Refining a nanobody against a DUF6894 protein

The starting design is a 126-residue nanobody with no confident pose on its target, a DUF6894 domain-containing protein from Hyphomicrobiales.

Target sequence, possibly a single domain: MPRYFFHARVDGDLIPDREGFELRDADQAWRAATAVAVDLVEGESAGVALSIVIVVDDGAGNIVLEMPVSEAIASLDCPPRSN

Starting nanobody: QVQLQESGGGLVQAGGSLRLSCAASERSFLNRIRGWFRQGPGKEREFAAAIRWRSGITYYADSVKGRFTISRDNDKNTVYLQMNSLKPDDTAVYYCAARIWAFYGNTESDKAYHYWGQGTQVTVSS

The predicted pose of the binder on its target:
């Protein structure tokens, strides 16, 4: 399985993930990054967490996705009001 | 940035006890898992204990189970490692570490931890 590395960009500093996680494909990497975003905002300092960007690469220097925590959370918390 | 500061190391007789402390700086919300690792003379760094900050779930290496207890103080953003029944083999530099994600990764792998303290020496005399 490919190994993906989940870094955080916090206040301009990149916090590297040195372990990574074996995932089937980029779709699973996207789902994992979303789960990371949810974990971050469940803390008491949600406002600061919303300024974080999750940066995922494939270990070969290729950025697979960049996910602002605020965008990840907005997509999960706001189903359309279609009533 | 998160800064981790260990304290409480020192010299202790075999069978004795010692309590290590690790205080984290700002951004405590990033410290979802706190752990202790140790590196003895001529050995690779190895896992000792970890705690999930929000749930309080704890993990211990087999070599320290029943002798070491990890705990936390939310108000002080501090974790403690109570070490009882110390043995000469427990002699090591003890490192505090923090992982900013809680949902994946091996809590026993030092590669899973994002921030590290400078270490504190524990020496157990026979």
């Amino acid at each position: 399985m490919p190994r993906y590395f989940f870094h955080a960009r916090v206040d301009g500093d990149l916090i590297p993930d040195r372990e990574g996680f074996e995932l089937r494909d980029a779709d699973q990497a996207w789902r994992a990054a979303t789960a990371v975003a949810v974990d971050l905002v469940e803390g008491e300092s949600a406002g600061v967490a919303l300024s974080i960007v999750i940066v995922v690469d494939d270990g070969a220097g290729n950025i697979v996705l960049e996910m602002p925590v605020s965008e990840a959370i907005a997509s999960l918390d706001c189903p359309p009001r279609s009533n | 940035q998160v800064q981790l500061q260990e304290s409480g190391g020192g010299l202790v007789q075999a069978g004795g006890s010692l309590r290590l402390s690790c205080a984290a700086s700002e951004r405590s919300f990033l410290n979802r898992i706190r752990g202790w690792f140790r590196q003895g003379p001529g050995k690779e760094r190895e896992f000792a204990a970890a705690i999930r900050w929000r749930s309080g779930i704890t993990y211990y290496a087999d070599s320290v189970k029943g002798r070491f207890t990890i705990s936390r103080d939310n108000d002080k953003n501090t974790v403690y490692l109570q070490m009882n029944s110390l043995k000469p083999d427990d002699t090591a530099v003890y490192y505090c570490a923090a992982r900013i994600w809680a949902f994946y990764g091996n809590t026993e792998s030092d590669k899973a931890y994002h921030y590290w303290g400078q270490g504190t020496q524990v020496t157990v005399s026979s």

Every structure and outcome here comes from computation, and none from measurement. Each trial alters the best design so far, the incumbent, and is compared with it. Numbering runs sequentially along each chain, without an antibody scheme. Residues belong to the nanobody unless identified as the target's, and CDR1, CDR2 and CDR3 are its binding loops.

Trial 1. What does Arg32Lys do in CDR1? Without a settled pose, Arg32 has no known partners. Prediction: the change ranks better and is kept. Lys32 hydrogen-bonds to the backbone of target Asp39 and Glu42 and rests against target Leu40. Its compact charged tip may suit these backbone oxygens better than arginine's broad one.

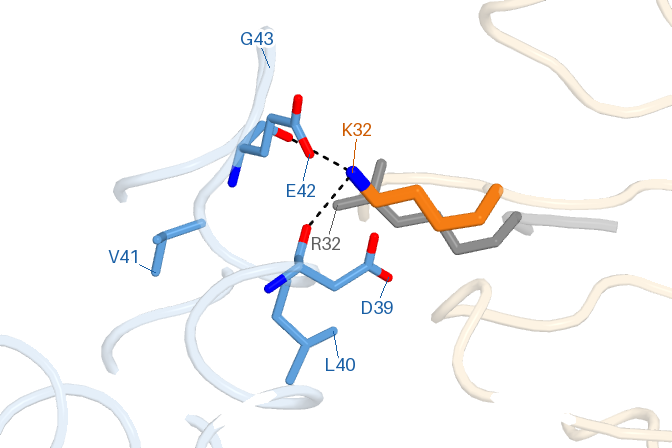
Arg32Lys near target Asp39, Leu40 and Glu42, with the old side chain gray, the new one orange and target residues blue. The close-ups each come from a single predicted structure, whose polar contacts are dashed; the discussion ignores those that don't recur across predictions.

Trial 2. How does Tyr115Trp fare in CDR3? Tyr115 lies against target Ile15. Prediction: it comes out far behind, and tyrosine stays. The nanobody no longer finds a dependable pose, perhaps because the double ring is too bulky for this spot.

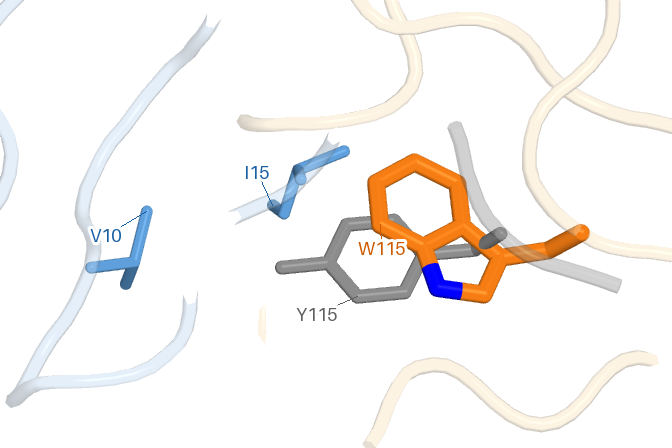
Tyr115Trp beside target Val10 and Ile15.

Trial 3. What happens when Arg54Ser, Tyr104Phe and Ala112Pro come together? Arg54, in CDR2, grazes target Glu42 and Gly43. In CDR3, Tyr104 leans on target Phe21 and Ala112 brushes target Glu19. Prediction: the trio ranks far worse and is dropped. The pose becomes uncertain. A charge and a hydroxyl disappear while proline constrains the backbone, so no single cause can be picked out.

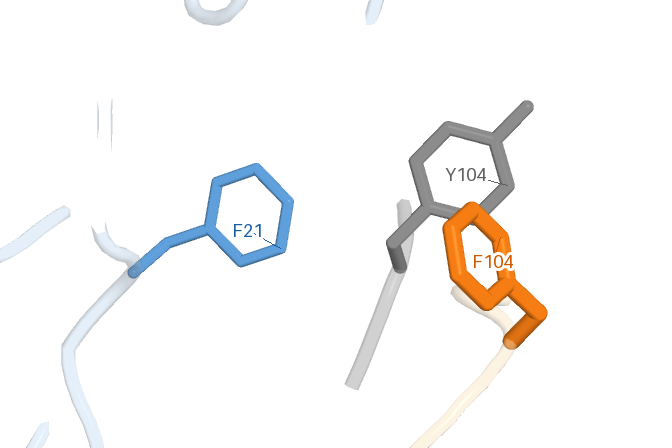
Tyr104Phe beside target Phe21, with the variant laid onto the earlier design's pose.

Trial 4. What about Ala112Val alone? Ala112 makes only glancing contact with target Glu19. Prediction: valine scores below the incumbent, so alanine remains. Again no reliable pose emerges. Valine and proline both restrict the backbone more than alanine, which could disturb the loop's shape.

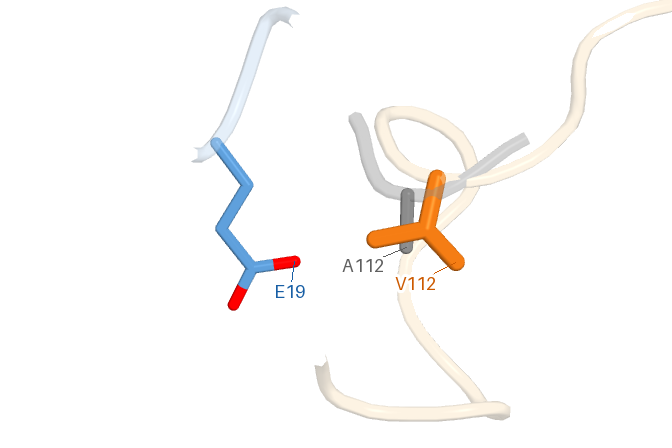
Ala112Val near target Glu19.

Trial 5. How does CDR3 respond to Ile100Tyr? Ile100 lightly touches target Ala8 and Leu40. Prediction: the change is computed to be unfavorable and is discarded. With no settled pose to inspect, one can only guess that a long ring with a polar tip crowds this nonpolar patch.

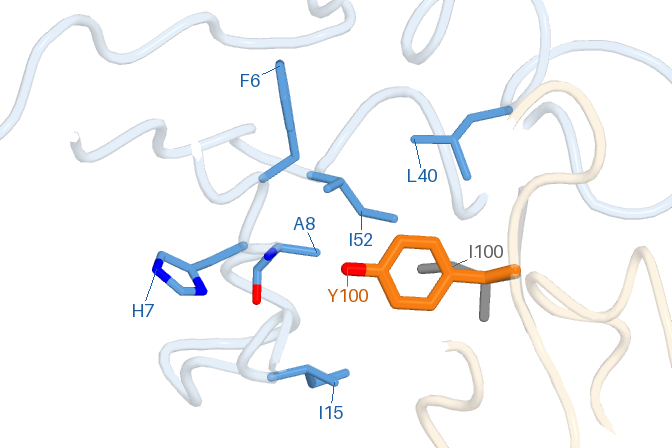
Ile100Tyr among target residues including Ala8, Ile15 and Leu40.

Trial 6. What does Tyr115Phe do? The tyrosine rests on target Ile15. Prediction: phenylalanine comes out ahead and joins the incumbent. It keeps that contact, suggesting that the hydroxyl is unnecessary beside a nonpolar partner. Elsewhere, Arg27 gains a salt bridge to target Asp11, Phe29 meets target Glu44 and Arg54 settles against target Glu42. Arg45 escapes the like charge of target Arg18, although Trp101 leaves target Ala8 and Asp110 loses a backbone hydrogen bond to target Arg18.

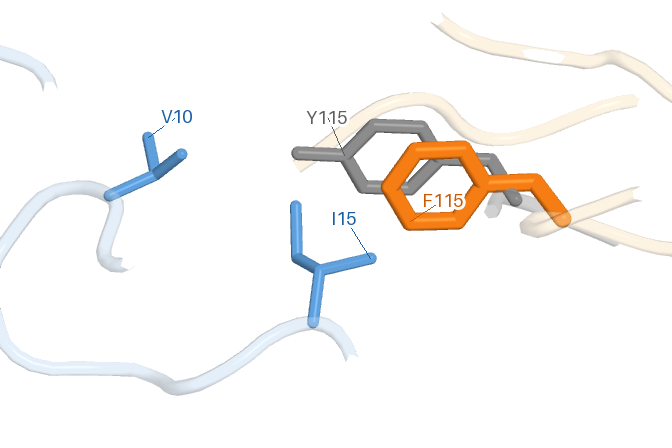
Tyr115Phe beside target Val10 and Ile15.

Trial 7. What comes of Gly105Arg in CDR3? Gly105 just reaches the target's acidic Glu19. Prediction: it ranks far worse, and glycine stays. Arg105 finds no lasting partner despite the nearby opposite charge. Asn106 loses its backbone hydrogen bond to target Glu19, and Phe29 leaves target Glu44 and Ala49. The loop may depend on a bend that glycine makes easily.

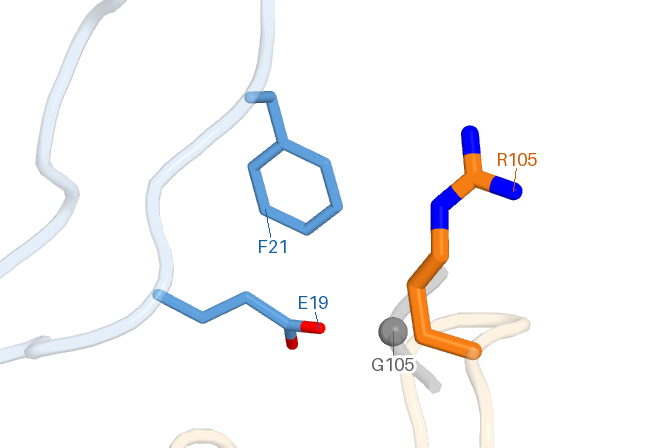
Gly105Arg near target Glu19 and Phe21.

Trial 8. How do Phe29Pro, Ile100Val and Phe115Leu work together? Phe29, in CDR1, covers target Glu44, Val48 and Ala49, while Ile100 and Phe115 both meet target Ile15. Prediction: the set scores far below the incumbent and is rejected. Pro29 lies on target Ser45, Val48 and Ala49, and Leu115 holds target Ile15, but Val100 merely skims target Asp39 and Leu40. Arg27 switches its salt bridge from target Asp11 to Glu44. Shrinking all these side chains probably loosens the fit, though their shares cannot be separated.

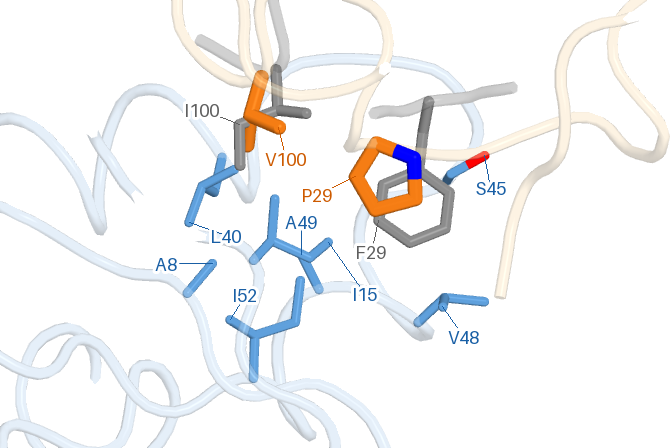
Phe29Pro and Ile100Val with target residues including Ile15, Leu40, Val48 and Ala49.

Trial 9. Does Arg54Lys make a difference? Arg54 lies against target Glu42 and forms a salt bridge with it. Prediction: the two rank about level, so the incumbent stands. Lys54 preserves both interactions, suggesting that either positive side chain serves here.

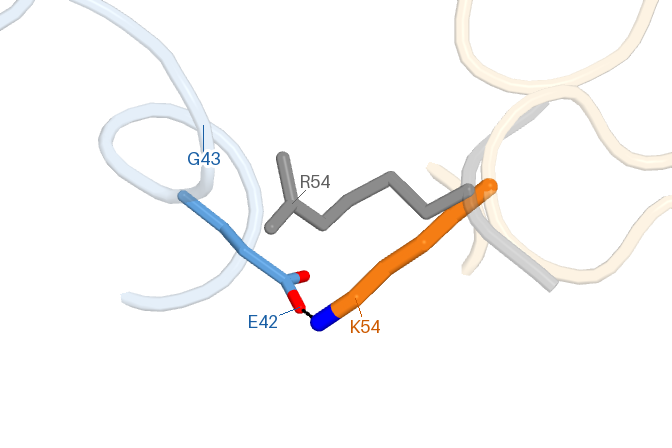
Arg54Lys beside target Glu42 and Gly43.

Trial 10. What is the effect of Phe29Ser alone? The ring sits on target Glu44, Val48 and Ala49. Prediction: serine comes out behind and is not kept. It scarcely reaches target Glu44 and Val48, and Phe103 also parts from target Phe21. A small polar residue probably leaves this largely nonpolar surface poorly covered.

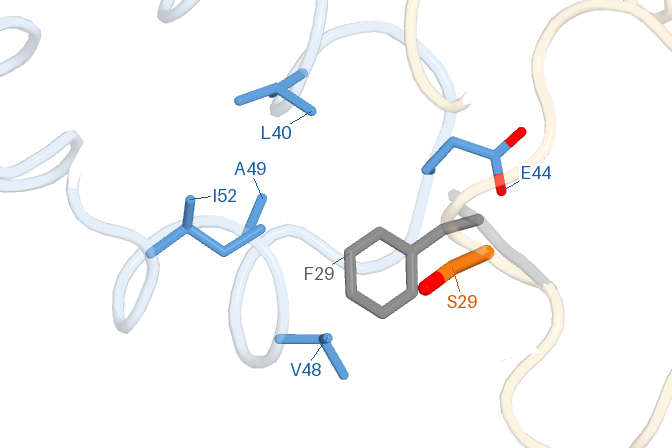
Phe29Ser near target Glu44, Val48 and Ala49.

Trial 11. How does Arg27Lys fare in CDR1? Arg27 forms a salt bridge with target Asp11. Prediction: this change ranks worse, and arginine remains. Lys27 makes no stable contact, and Phe29 slips off target Glu44, Val48 and Ala49, though Leu30 picks up target Ser45. Arginine's reach and forked tip may hold the loop in a way that charge alone cannot.

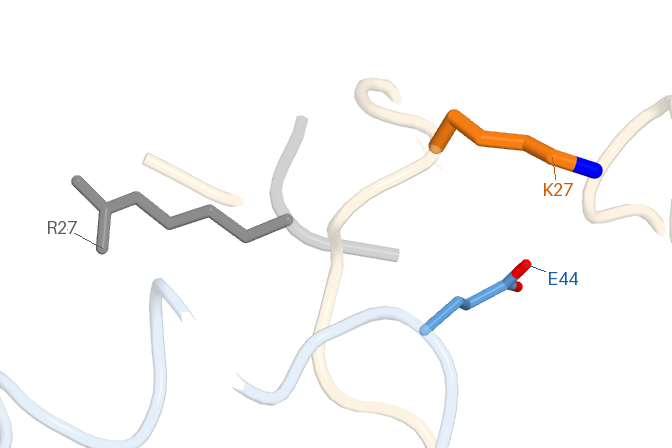
Arg27Lys near target Glu44, with the old binder laid onto the new pose.

Trial 12. What does His114Arg do in CDR3? His114 rests against target Ile15. Prediction: it is computed to be strongly unfavorable and is dropped. No clear pose survives. A long, positive side chain may be awkward beside a stretch of target that includes Arg18, but no contacts are available to confirm this.

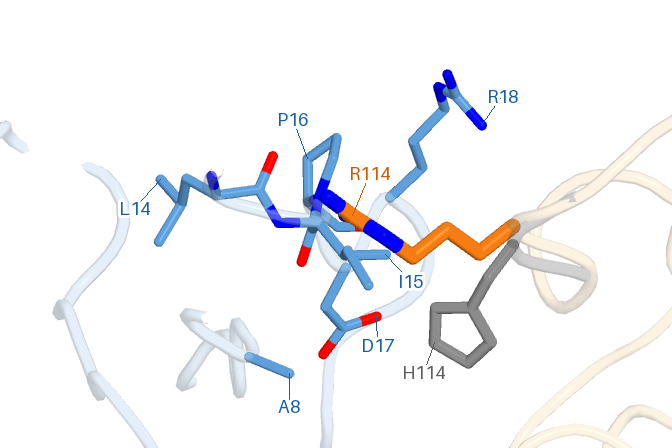
His114Arg near target Ile15, Pro16 and Arg18, with the variant laid onto the earlier design's pose.

Trial 13. What follows from pairing Phe103Ile with Lys111Leu in CDR3? Phe103 touches target Phe21, Ala35 and Val36 and makes a backbone hydrogen bond to target Asp39. Lys111 lies along target Arg18 and Glu19. Prediction: the pair scores above the incumbent and replaces it. Ile103 sits on target Ala35, Val36 and Asp39, Leu111 keeps the lysine's partners, and Tyr104 gains target Ala32 and Val36. Arg99 loses its salt bridge to target Glu19. Isoleucine may make room for Tyr104 on the helix, and leucine may ease repulsion from target Arg18, but neither change is tested alone.

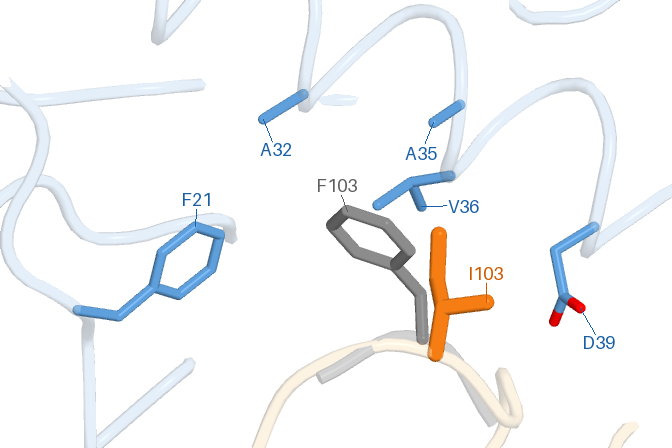
Phe103Ile with target Phe21, Ala32, Ala35, Val36 and Asp39.

Trial 14. How does Gly105Arg behave in this new setting? The glycine still brushes target Glu19. Prediction: it comes out behind, leaving the incumbent unchanged. Arg105 has no steady partner. Arg99 regains its bridge to target Glu19, but Asn106 loses its backbone bond there and Trp101 leaves target Leu40, consistent with a disturbed loop.

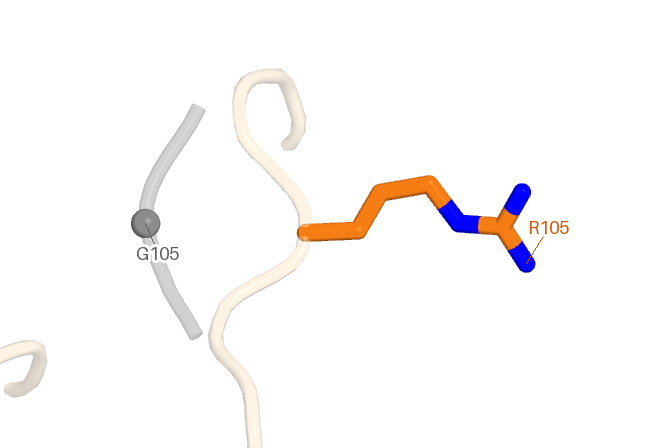
Gly105Arg with the old binder laid onto the new pose and no target residue close enough to be drawn.

Trial 15. What happens with Trp101Lys in CDR3? Trp101 spans target Phe6, Val36, Asp39 and Leu40. Prediction: lysine ranks worse and is set aside. Of those partners it retains only target Val36. A slender, charged chain is probably a poor substitute for a ring on this mostly hydrophobic patch.

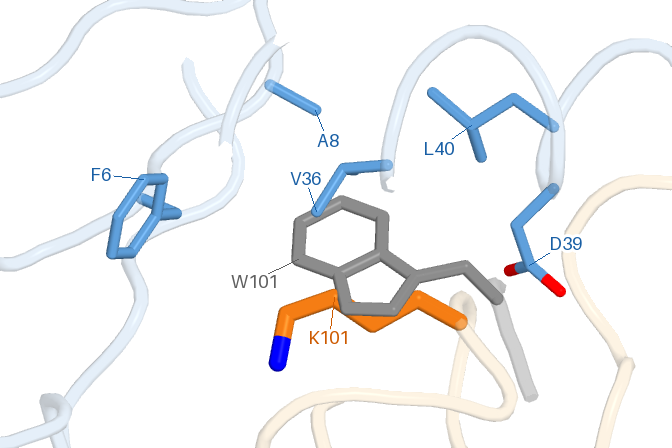
Trp101Lys among target Phe6, Val36, Asp39 and Leu40.

Trial 16. How do Arg54Lys, Trp101Tyr and His114Asn combine? Arg54 pairs with target Glu42, Trp101 covers target Phe6, Val36, Asp39 and Leu40, and His114 touches target Ile15. Prediction: the combination is computed to be favorable and becomes the incumbent. Lys54 keeps the salt bridge. Tyr101 lies on target Phe6, Val36 and Leu40 and hydrogen-bonds to that phenylalanine's backbone. Asn114 retains target Ile15 and bonds to the backbone of target Pro16, while Arg99 again bridges to target Glu19. Since Arg54Lys made little difference earlier, the new backbone bonds are a plausible source of the gain, though neither is isolated.

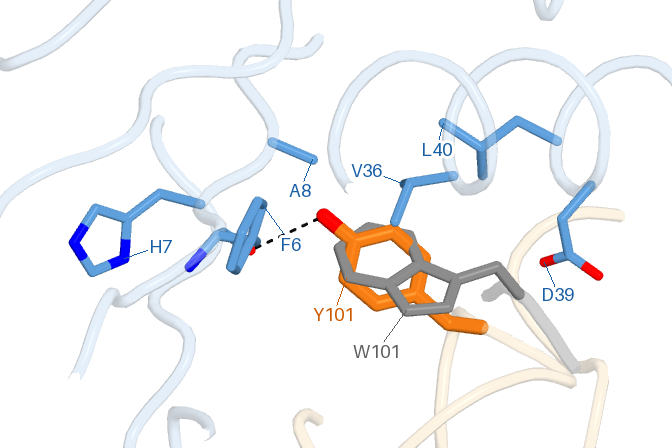
Trp101Tyr among target Phe6, Val36, Asp39 and Leu40.

Trial 17. What does Gly105Arg do to this incumbent? Gly105 remains in faint contact with target Glu19. Prediction: the variant scores far below and is rejected. Arginine again finds no lasting partner. Some packing appears elsewhere, including Ile103 on target Phe21, but the salt bridges from Arg27 to target Asp11 and from Arg99 to target Glu19 vanish. Replacing glycine seems to shift the wider interface.

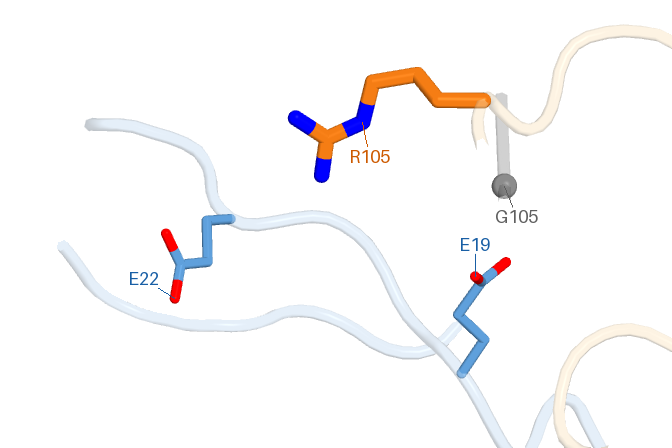
Gly105Arg near target Glu19 and Glu22.

Trial 18. What results from Phe29Ser, Tyr104Gly and Gly105Arg together? Phe29 covers target Ser45, Val48, Ala49 and Ile52. Tyr104 rests on target Phe21, Ala32 and Val36, and Gly105 grazes target Glu19. Prediction: the set comes out far behind and is discarded. Ser29 only skims target Ser45, neither Gly104 nor Arg105 holds a contact, and Asn106 loses its backbone bond to target Glu19. Removing both rings likely costs packing, but the other two changes each ranked worse alone, so the part played by Tyr104Gly is unknown.

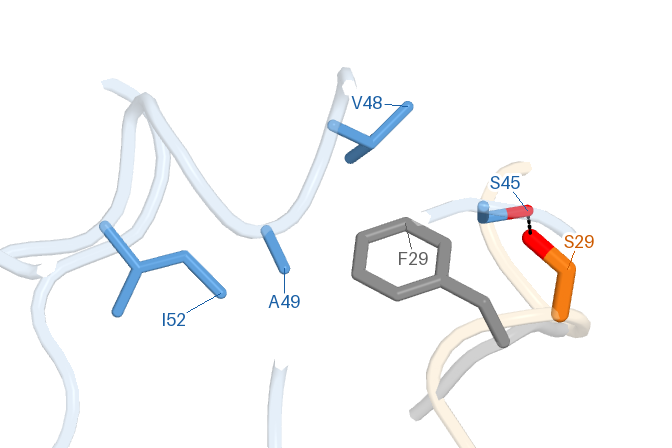
Phe29Ser near target Ser45, Val48, Ala49 and Ile52.

The best design overall comes from trial 16 and carries Arg32Lys, Arg54Lys, Trp101Tyr, Phe103Ile, Lys111Leu, His114Asn and Tyr115Phe. It ranks far better than the start and has a confidently predicted interface, though whether it really binds is unknown.

Final nanobody: QVQLQESGGGLVQAGGSLRLSCAASERSFLNKIRGWFRQGPGKEREFAAAIRWKSGITYYADSVKGRFTISRDNDKNTVYLQMNSLKPDDTAVYYCAARIYAIYGNTESDLAYNFWGQGTQVTVSS

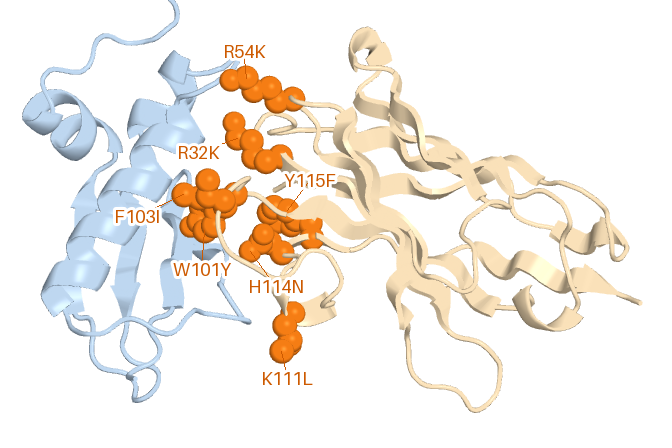
The final complex, with the target pale blue, the binder pale orange and side chains that differ from the start shown as orange spheres.

For this target, the predictions favor covering nonpolar patches with well-sized hydrophobic side chains. CDR3 carries most of the interface, with Tyr101 on target Phe6, Val36 and Leu40, Ile103 on target Ala35 and Val36, and Tyr104 on target Phe21 and Ala32. Leu111 lies along target Arg18 and Glu19, and Phe115 meets target Ile15. In CDR1, Phe29 supplies a ring for target Val48, Ala49 and Ile52. The choices at 101, 103, 111 and 114 were adopted only in combinations, so their individual value is less certain.

Around these patches, the predictions favor positive charges facing the target's acids: arginine at 27 for Asp11, lysine or arginine at 54 for Glu42, and Arg99 for Glu19. The target's backbone offers further anchors, reached by Lys32, Tyr101 and Asn114.

The predictions argue against extra bulk at 100, 112 and 115, serine at 29, and lysine at 27 or 101. They also favor keeping arginine out of 114 and, most consistently, out of 105, where glycine ranks better in every setting tried despite the target acid nearby.